The binder covered a patch of the target, a flavin reductase like domain-containing protein, made mostly of loops and short stretches of strand, with helices contributing a few residues. The binder was a nanobody, numbered sequentially along its chain rather than by an antibody scheme. All structures and binding effects here were computed, and none was tested experimentally.

Target sequence: MFQSLGAKTFILPTPVFLVGTYDHTGRPNIMTAAWGGICASQPPSIAVSIRKSRWTYNAILERKSFTINIPSRKLAAQSDFAGMHSGRDTDKFTALNLTPVPAEHVDAPGIAECPVIVELTLSHTLELGSHTQFIGEIMDVKVDSACMREDGLPDPALIDPLLFAPLVQEYWAISQFEARAFSAGHALTHSAVLG

Starting nanobody: DVQLVESGGGLVHPGGSLRLSCAASGRTSDDYYMGWFRQAPGKDREFVAAIRLKFGFTYYADSVQGRFTISRDNDKNSVYLQMNSLKPEDTAVYYCAAIPEERYPSNPSYADYWGRGTQVTVSS

The predicted pose of the binder on its target:
């Protein structure tokens, strides 16, 4: 038996992105966004939706550059704070005791305390009513070396990314490895054929 | 140790131009922003312009954007501030500063090094 919730912005999980920008004076800012994700492979691209009222909106349009920083679960309070306060009036790096890291390929700050920093150049914008969706081409992905596996790939368990649950307004974390993609389905191929 | 030496200040009429130079001695400085702050009598130092030496990204205060242009010559360890369309409000002592790139360039508290300053006077 299903219960209808109506037309709500509810899917699980959403990511938690800490979006890093400079303004035209070089002042760094952080803003939390959960309406986003990978949106293309070629060129590799991320979409993130941001309200026009946010300081970060103008910074992205002016500099054509931003970072997306993936917080671990330890940064839940900092992520919540950065989503509630305007960078217009607050130096959020100082307020949250976070360390800006100048990006290598784009004019934007990363966050040293985040295990993953993605450097992006703005490629497209799409107006969606309350939000503008910014599409950024990925110029680089940096992963904390402490979060790398021996095979040279990033380890999701060590990254321990913070997740968001819209509607219920909760932060969550990942649990554990479940299965290898593009492999686990092979167990079901024989059942489908015999059926 | 790094020493910063400014030059190019002087007296100019409103609407005129000046070019300030800042030469750095000592270290290879691509781990820094280099830039300019100014201080009028009785006022605090205020940010004017900066350049990130490694990549050449530039930053400007609202009051000078469109009129001033910062540039660099890494071979000479120098930065330059081209000041056009000067106004009496631009009258100040202009200081060169070096700020570590892990900070941001618009806060004078983050500067590791300062020059002695050069006077710019815009007078009708």
């Amino acid at each position: 038996m299903f219960q209808s919730l109506g037309a709500k912005t509810f899917i699980l999980p959403t990511p938690v992105f800490l979006v890093g920008t400079y303004d035209h004076t070089g002042r760094p800012n952080i803003m939390t966004a959960a309406w986003g994700g990978i949106c293309a492979s070629q060129p590799p691209s991320i979409a993130v939706s941001i309200r026009k009222s946010r300081w970060t909106y103008n910074a992205i349009l002016e500099r054509k550059s931003f970072t997306i920083n993936i917080p671990s679960r330890k940064l839940a309070a900092q992520s919540d704070f950065a989503g509630m306060h305007s960078g217009r009036d607050t130096d959020k790096f100082t307020a949250l005791n976070l360390t800006p890291v100048p990006a290598e390929h784009v004019d934007a700050p990363g966050i040293a305390e985040c295990p993953v920093i993605v450097e992006l150049t703005l490629s497209h914008t799409l107006e969606l009513g309350s939000h503008t969706q910014f599409i950024g081409e990925i110029m680089d992905v940096k992963v904390d070396s402490a979060c790398m596996r021996e095979d040279g790939l990033p380890d999701p368990a060590l990254i321990d990314p913070l997740l968001f649950a819209p509607l219920v307004q909760e932060y969550w974390a990942i649990s554990q490895f479940e299965a290898r993609a593009f492999s686990a389905g092979h167990a079901l191929t024989h059942s489908a054929v015999l059926g | 140790d790094v020493q910063l030496v400014e030059s190019g200040g002087g007296l100019v009429h409103p609407g005129g131009s000046l070019r300030l130079s800042c030469a750095a001695s000592g270290r290879t400085s691509d781990d820094y922003y280099m830039g300019w702050f100014r201080q009028a009598p009785g006022k605090d130092r205020e940010f004017v312009a900066a350049i990130r030496l490694k990549f050449g990204f530039t930053y400007y205060a609202d009051s000078v954007q469109g009129r001033f242009t910062i540039s660099r010559d890494n071979d000479k360890n120098s930065v330059y501030l081209q000041m056009n369309s000067l106004k009496p409000e631009d009258t100040a002592v202009y200081y060169c500063a070096a700020i570590p790139e892990e900070r941001y360039p618009s806060n004078p508290s983050y500067a590791d090094y300062w020059g002695r300053g050069t006077q710019v006077t815009v007078s009708s």

## Step 1: CDR2 and CDR3

The first replacements were Tyr59Thr in CDR2 and Glu102Ser and Tyr110Asn in CDR3. The starting nanobody had no reliable pose, so the old residues' partners were unknown. The variant scored below it and was dropped. It too lacked a pose, leaving no contacts to explain the difference.

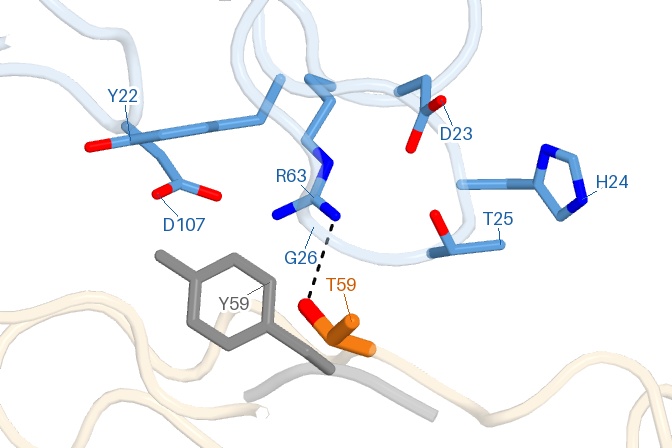
Tyr59Thr near target His24, Arg63 and Asp107, with the old side chain gray, the new one orange and the target blue. Throughout, dashed lines are the polar contacts of just the one model drawn; the text counts only contacts that most of the models share.

## Step 2: Two prolines

Pro100Arg and Pro105Asn replaced two CDR3 prolines with no known partners. This variant scored above the start and became the working design. A pose emerged, although neither new residue consistently touched the target. Proline restricts the backbone, so the pair may have freed the loop to change shape.

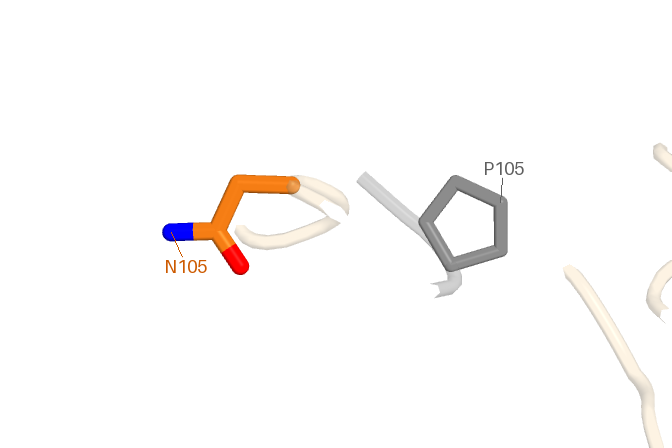
Pro105Asn, with the old binder overlaid on the new pose.

## Step 3: Position 57

Phe57Tyr added a hydroxyl to a CDR2 ring that lay against target Val106 and Asp107. The result scored far below the working design, and the pose became uncertain. Accommodating a polar group beside valine may have been costly in this version of the binder.

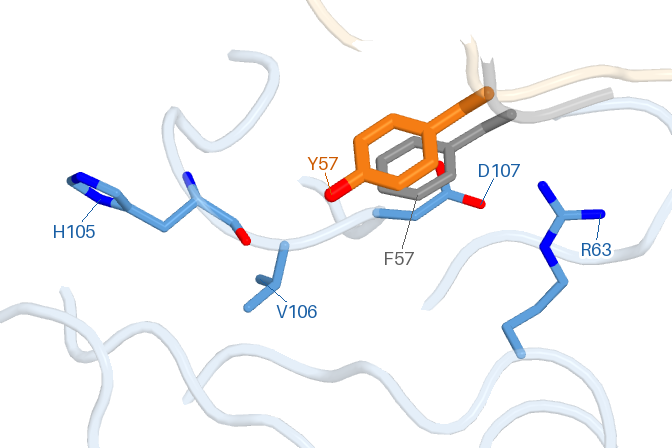
Phe57Tyr with target Arg63, Val106 and Asp107.

## Step 4: Positions 59, 101 and 104

Tyr59Thr was combined with Glu101Leu and Tyr104Glu. Tyr59 had rested against target His24, Thr25, Gly26, Arg63 and Asp107, hydrogen bonding to the last. Glu101 had grazed target Pro102, and Tyr104 target Thr25 and Gly26. The trio scored far below the working design, with no dependable pose. Threonine probably could not span tyrosine's site, though the other replacements may have contributed.

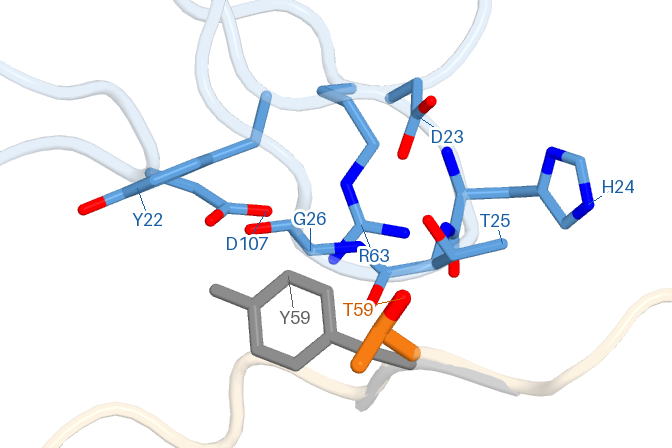
Tyr59Thr overlaid on the earlier pose, near target His24, Arg63 and Asp107.

## Step 5: Two CDR2 rings

Phe57Tyr and Tyr59His altered both rings that met target Asp107. Together they scored far below the working design, and the binder no longer settled in place. Histidine might fall short of tyrosine's hydrogen bond, but Phe57Tyr alone had already caused a large drop.

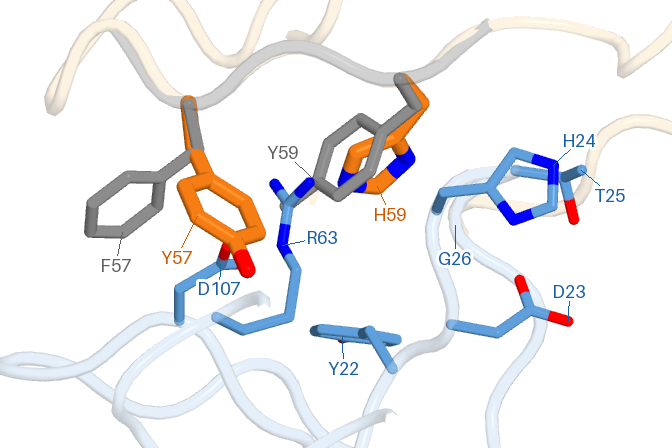
Tyr59His and Phe57Tyr overlaid on the earlier pose, near target Arg63 and Asp107.

## Step 6: Position 55

Phe55Leu shrank a CDR2 side chain that leaned on target Glu104. It scored above the working design and was kept. Leucine only brushed target Ala103 and Glu104, suggesting that a bulky hydrophobic ring offered little beside this acidic residue.

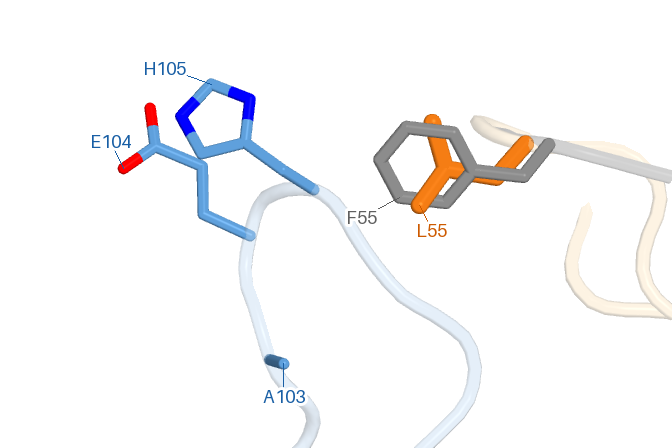
Phe55Leu with target Ala103, Glu104 and His105.

## Step 7: Positions 33 and 57

Tyr33Trp enlarged a CDR1 residue that skimmed target Tyr22 and Pro102, while Phe57Tyr changed the ring against target Val106 and Asp107. The pair scored far below the working design. Yet Trp33 packed more fully on its partners and Tyr57 kept both of its own, so the contacts did not explain the loss.

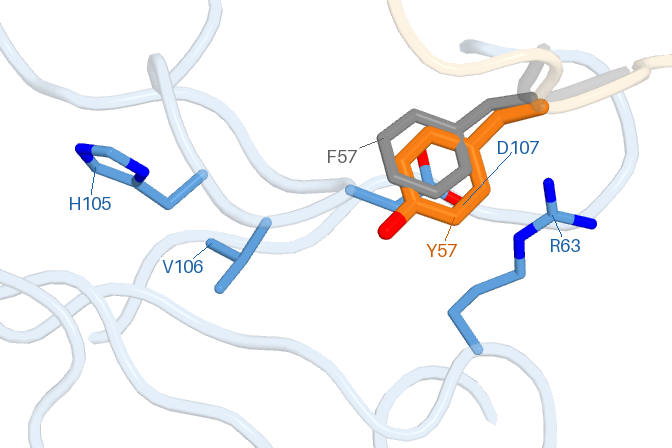
Phe57Tyr beside target His105, Val106 and Asp107.

## Step 8: Positions 58 and 59

Next came Thr58His and Tyr59Pro. The backbone of Thr58 had hydrogen bonded to target Arg63, and Tyr59 had covered target Thr25, Gly26, Arg63 and Asp107. Scoring far below the working design, the variant had no trustworthy pose. Proline removed the ring and hydroxyl, and may also have distorted the neighboring backbone.

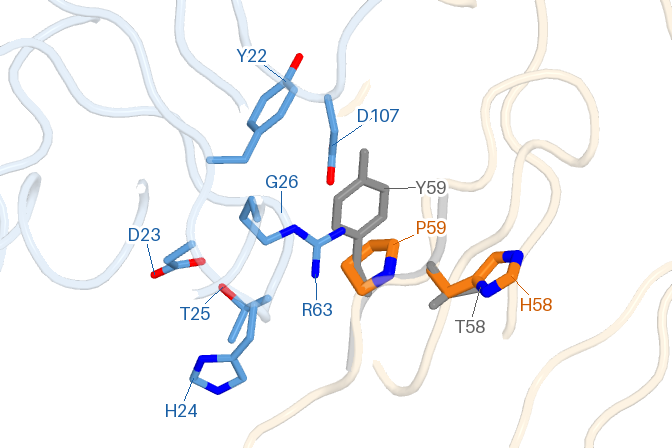
Tyr59Pro and Thr58His overlaid on the earlier pose, near target Gly26, Arg63 and Asp107.

## Step 9: Three CDR2 positions

Arg52Val, Thr58Ser and Tyr59Trp changed three hydrogen-bonding residues, whose respective target partners were the Ala103 backbone, Arg63 and Asp107. This combination scored far below the working design and could not be placed reliably. Valine's side chain cannot hydrogen bond and tryptophan lacks tyrosine's hydroxyl, so either could have cost an anchor.

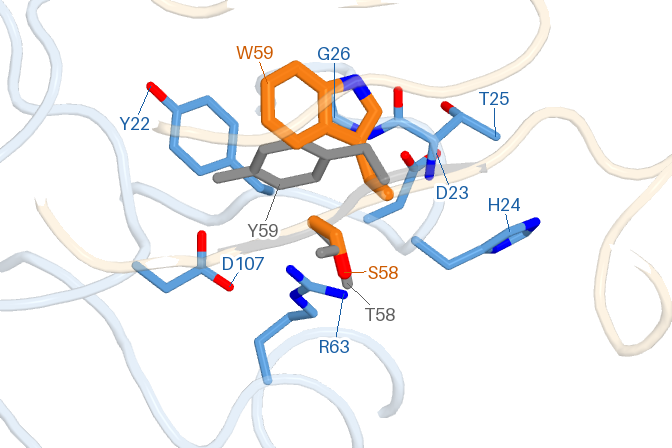
Tyr59Trp and Thr58Ser overlaid on the earlier pose, near target Arg63 and Asp107.

## Step 10: Positions 57 and 59

Phe57Tyr was paired with Tyr59Pro, again changing the rings against target Val106, Asp107 and Arg63. The design scored far below the working design, its pose unresolved. A hydroxyl at 57 apparently could not substitute for the one removed at 59.

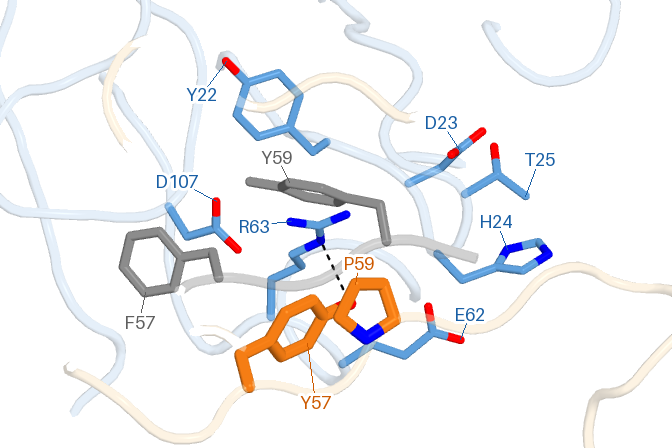
Tyr59Pro and Phe57Tyr with target Glu62, Arg63 and Asp107.

## Step 11: Positions 52, 104 and 106

The replacements were Arg52Trp, Tyr104Asn and Ser106Asn. Arg52 had bonded to the target's Ala103 backbone, Tyr104 had just reached target Gly26, and Ser106 had no regular partner. The variant scored far below the working design and lost its defined pose. Giving up arginine's long, flexible hydrogen-bond donor was a plausible cause, though not isolated.

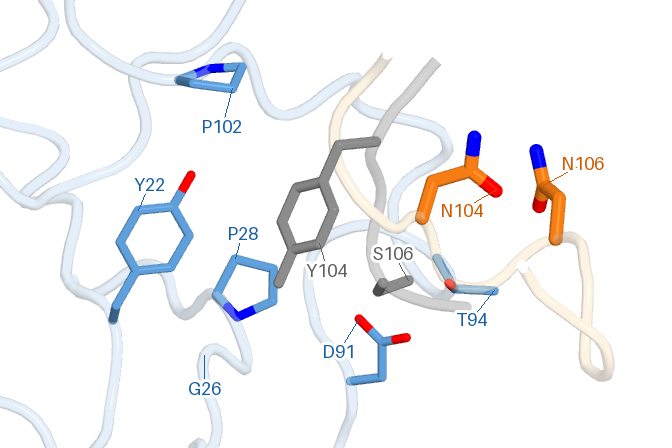
Ser106Asn and Tyr104Asn overlaid on the earlier pose, near target Gly26, Pro28 and Asp91.

## Step 12: Positions 52, 59 and 104

Arg52Tyr, Tyr59Gln and Tyr104Phe altered the residues bonded to target Ala103 and Asp107 and the one grazing target Gly26. They scored far below the working design, with no convincing placement. Polar groups remained at 52 and 59, hinting that reach and shape also mattered.

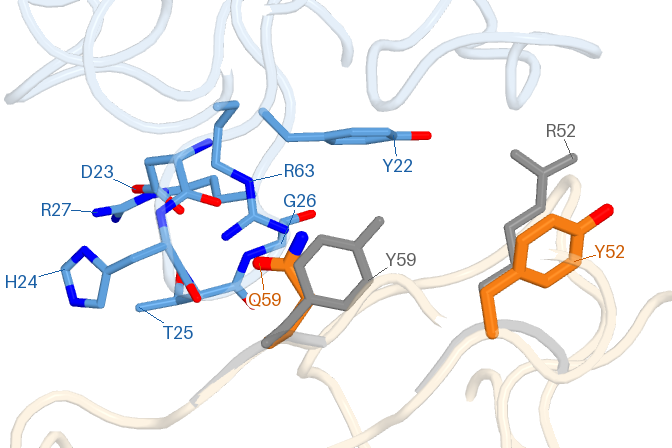
Tyr59Gln and Arg52Tyr overlaid on the earlier pose, near target His24, Gly26 and Arg63.

## Step 13: CDR1 and CDR3

Tyr32Met and Glu102Gly replaced residues without lasting contacts, and Asn105Val one that brushed target Pro100. The three scored above the working design and were carried forward.

Met32 stayed clear of the target, Gly102 lightly touched target Tyr22 and Pro102, and Val105 grazed target Thr25 and Gly26. The binder's Arg103 now packed on target Thr99, and its Tyr104 on target Pro28 and Pro100. CDR3 seemed to have settled closer, perhaps helped by glycine's small size and flexibility.

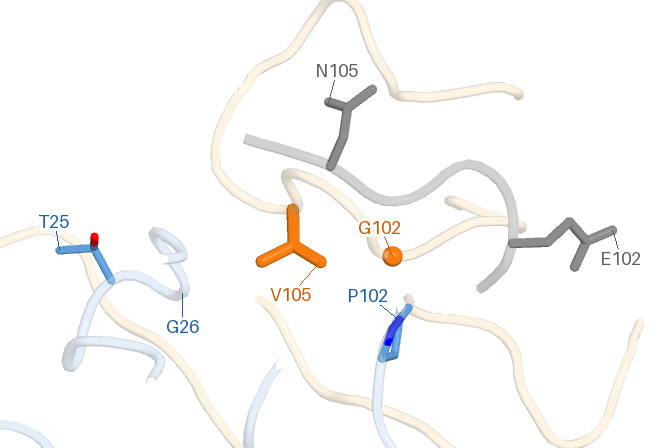
Asn105Val and Glu102Gly near target Thr25, Gly26 and Pro102, with the old binder overlaid on the new pose.

## Step 14: Position 102

Gly102Glu restored glutamate where glycine had skimmed target Tyr22 and Pro102. This single reversal scored far below the working design. Glu102 packed and hydrogen bonded with target Tyr22, as did the binder's Tyr104 with target Asp91, but Arg103 lost target Thr99. Glycine therefore mattered in this design, probably by permitting a loop fit worth more than the added bonds.

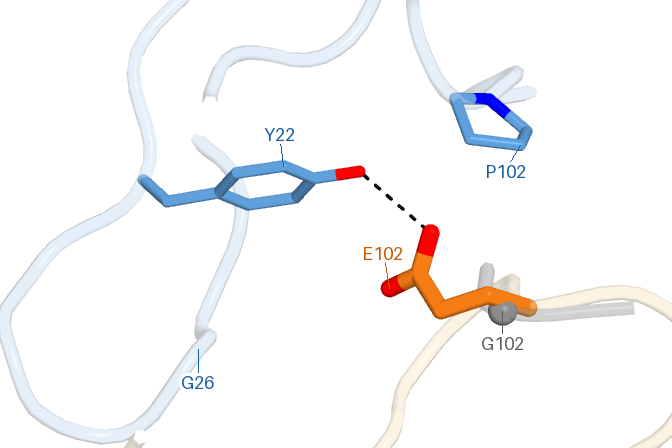
Gly102Glu with target Tyr22, Gly26 and Pro102.

## Step 15: Positions 52 and 57

Arg52His and Phe57Tyr changed the residues that met the target's Ala103 backbone and its Val106 and Asp107. The pair scored far below the working design, and no clear pose remained. Histidine may have been too short to preserve arginine's bond, although the two effects could not be separated.

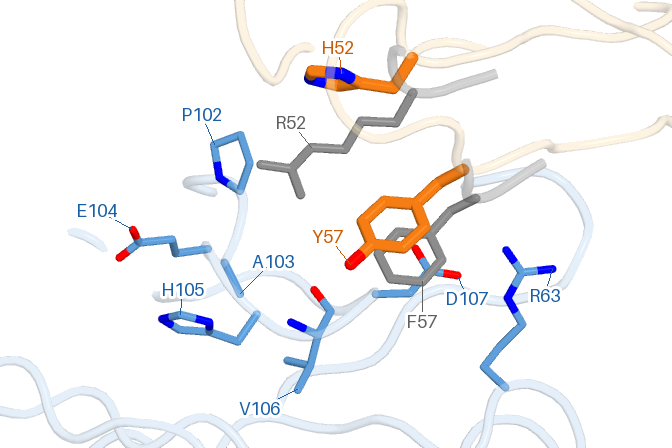
Phe57Tyr and Arg52His with target Ala103, Val106 and Asp107.

## Step 16: Positions 31, 107 and 109

Asp31Thr in CDR1 joined Asn107Ser and Ser109Ala in CDR3, all at positions without stable target contacts. The variant scored above the working design and replaced it. None of the new residues gained a partner, but the binder's Met32 now packed on target Pro102, suggesting an indirect adjustment of the loops.

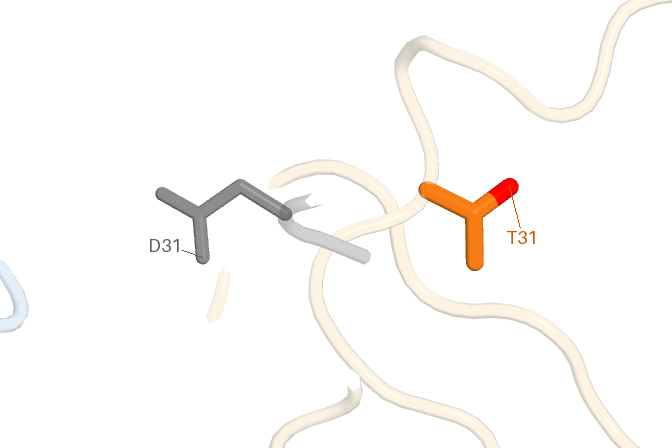
Asp31Thr, with the old binder overlaid on the new pose.

## Step 17: Position 57

Phe57Tyr was tried alone on the ring lying against target Val106 and Asp107. It scored about level with the working design, and phenylalanine was retained. Tyrosine kept the same contacts. Its earlier cost thus seemed to depend on the rest of the binder, whose revised loops may have made the pose more tolerant.

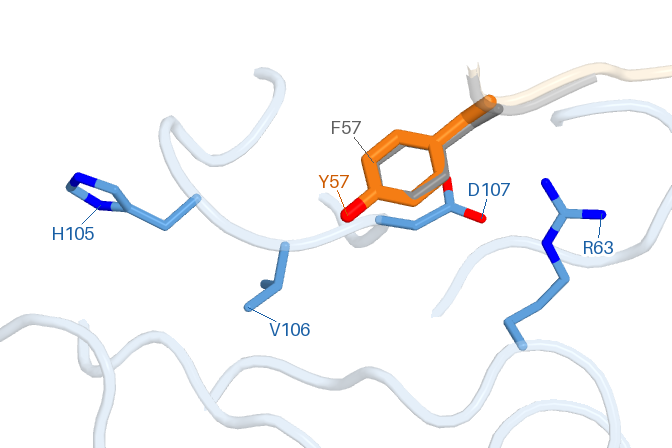
Phe57Tyr near target Arg63, Val106 and Asp107.

## What the predictions favored

The best design came from step 16. It scored far above the start and had a confidently predicted interface, carrying Asp31Thr, Tyr32Met, Phe55Leu, Pro100Arg, Glu102Gly, Pro105Val (by way of asparagine), Asn107Ser and Ser109Ala.

Final nanobody: DVQLVESGGGLVHPGGSLRLSCAASGRTSDTMYMGWFRQAPGKDREFVAAIRLKLGFTYYADSVQGRFTISRDNDKNSVYLQMNSLKPEDTAVYYCAAIREGRYVSSPAYADYWGRGTQVTVSS

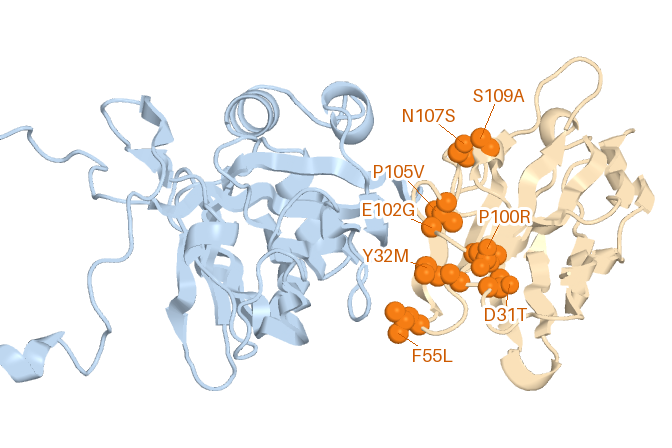
The final complex, with the target pale blue, the binder pale orange and side chains that differ from the start as orange spheres.

The predictions favored keeping the core of CDR2. Tyr59 spread its ring across target His24 to Gly26 and Arg63 and bonded to Asp107. Arg52 reached the target's Ala103 backbone, Phe57 covered target Val106 and Asp107, and the Thr58 backbone bonded to target Arg63. Framework residues Tyr60, Asp62 and Gln65 gathered around target His24.

In CDR3, the models favored glycine at 102 beside three contact residues: Arg103 on target Thr99, Val105 on target Gly26, and Tyr104, which packed on target Pro28 and Pro100 and bonded to Asp91 and Thr94. In CDR1, Met32 gave target Pro102 a hydrophobic partner.

The predictions argued against glutamate at 102 and preferred leucine to phenylalanine at 55. Tyrosine at 57 was neutral at best. Every variant that replaced Arg52 or Tyr59 scored lower, though neither was changed alone. Overall, the models favored preserving those anchors and tuning the surrounding loops, since added contacts alone did not ensure stronger predicted binding.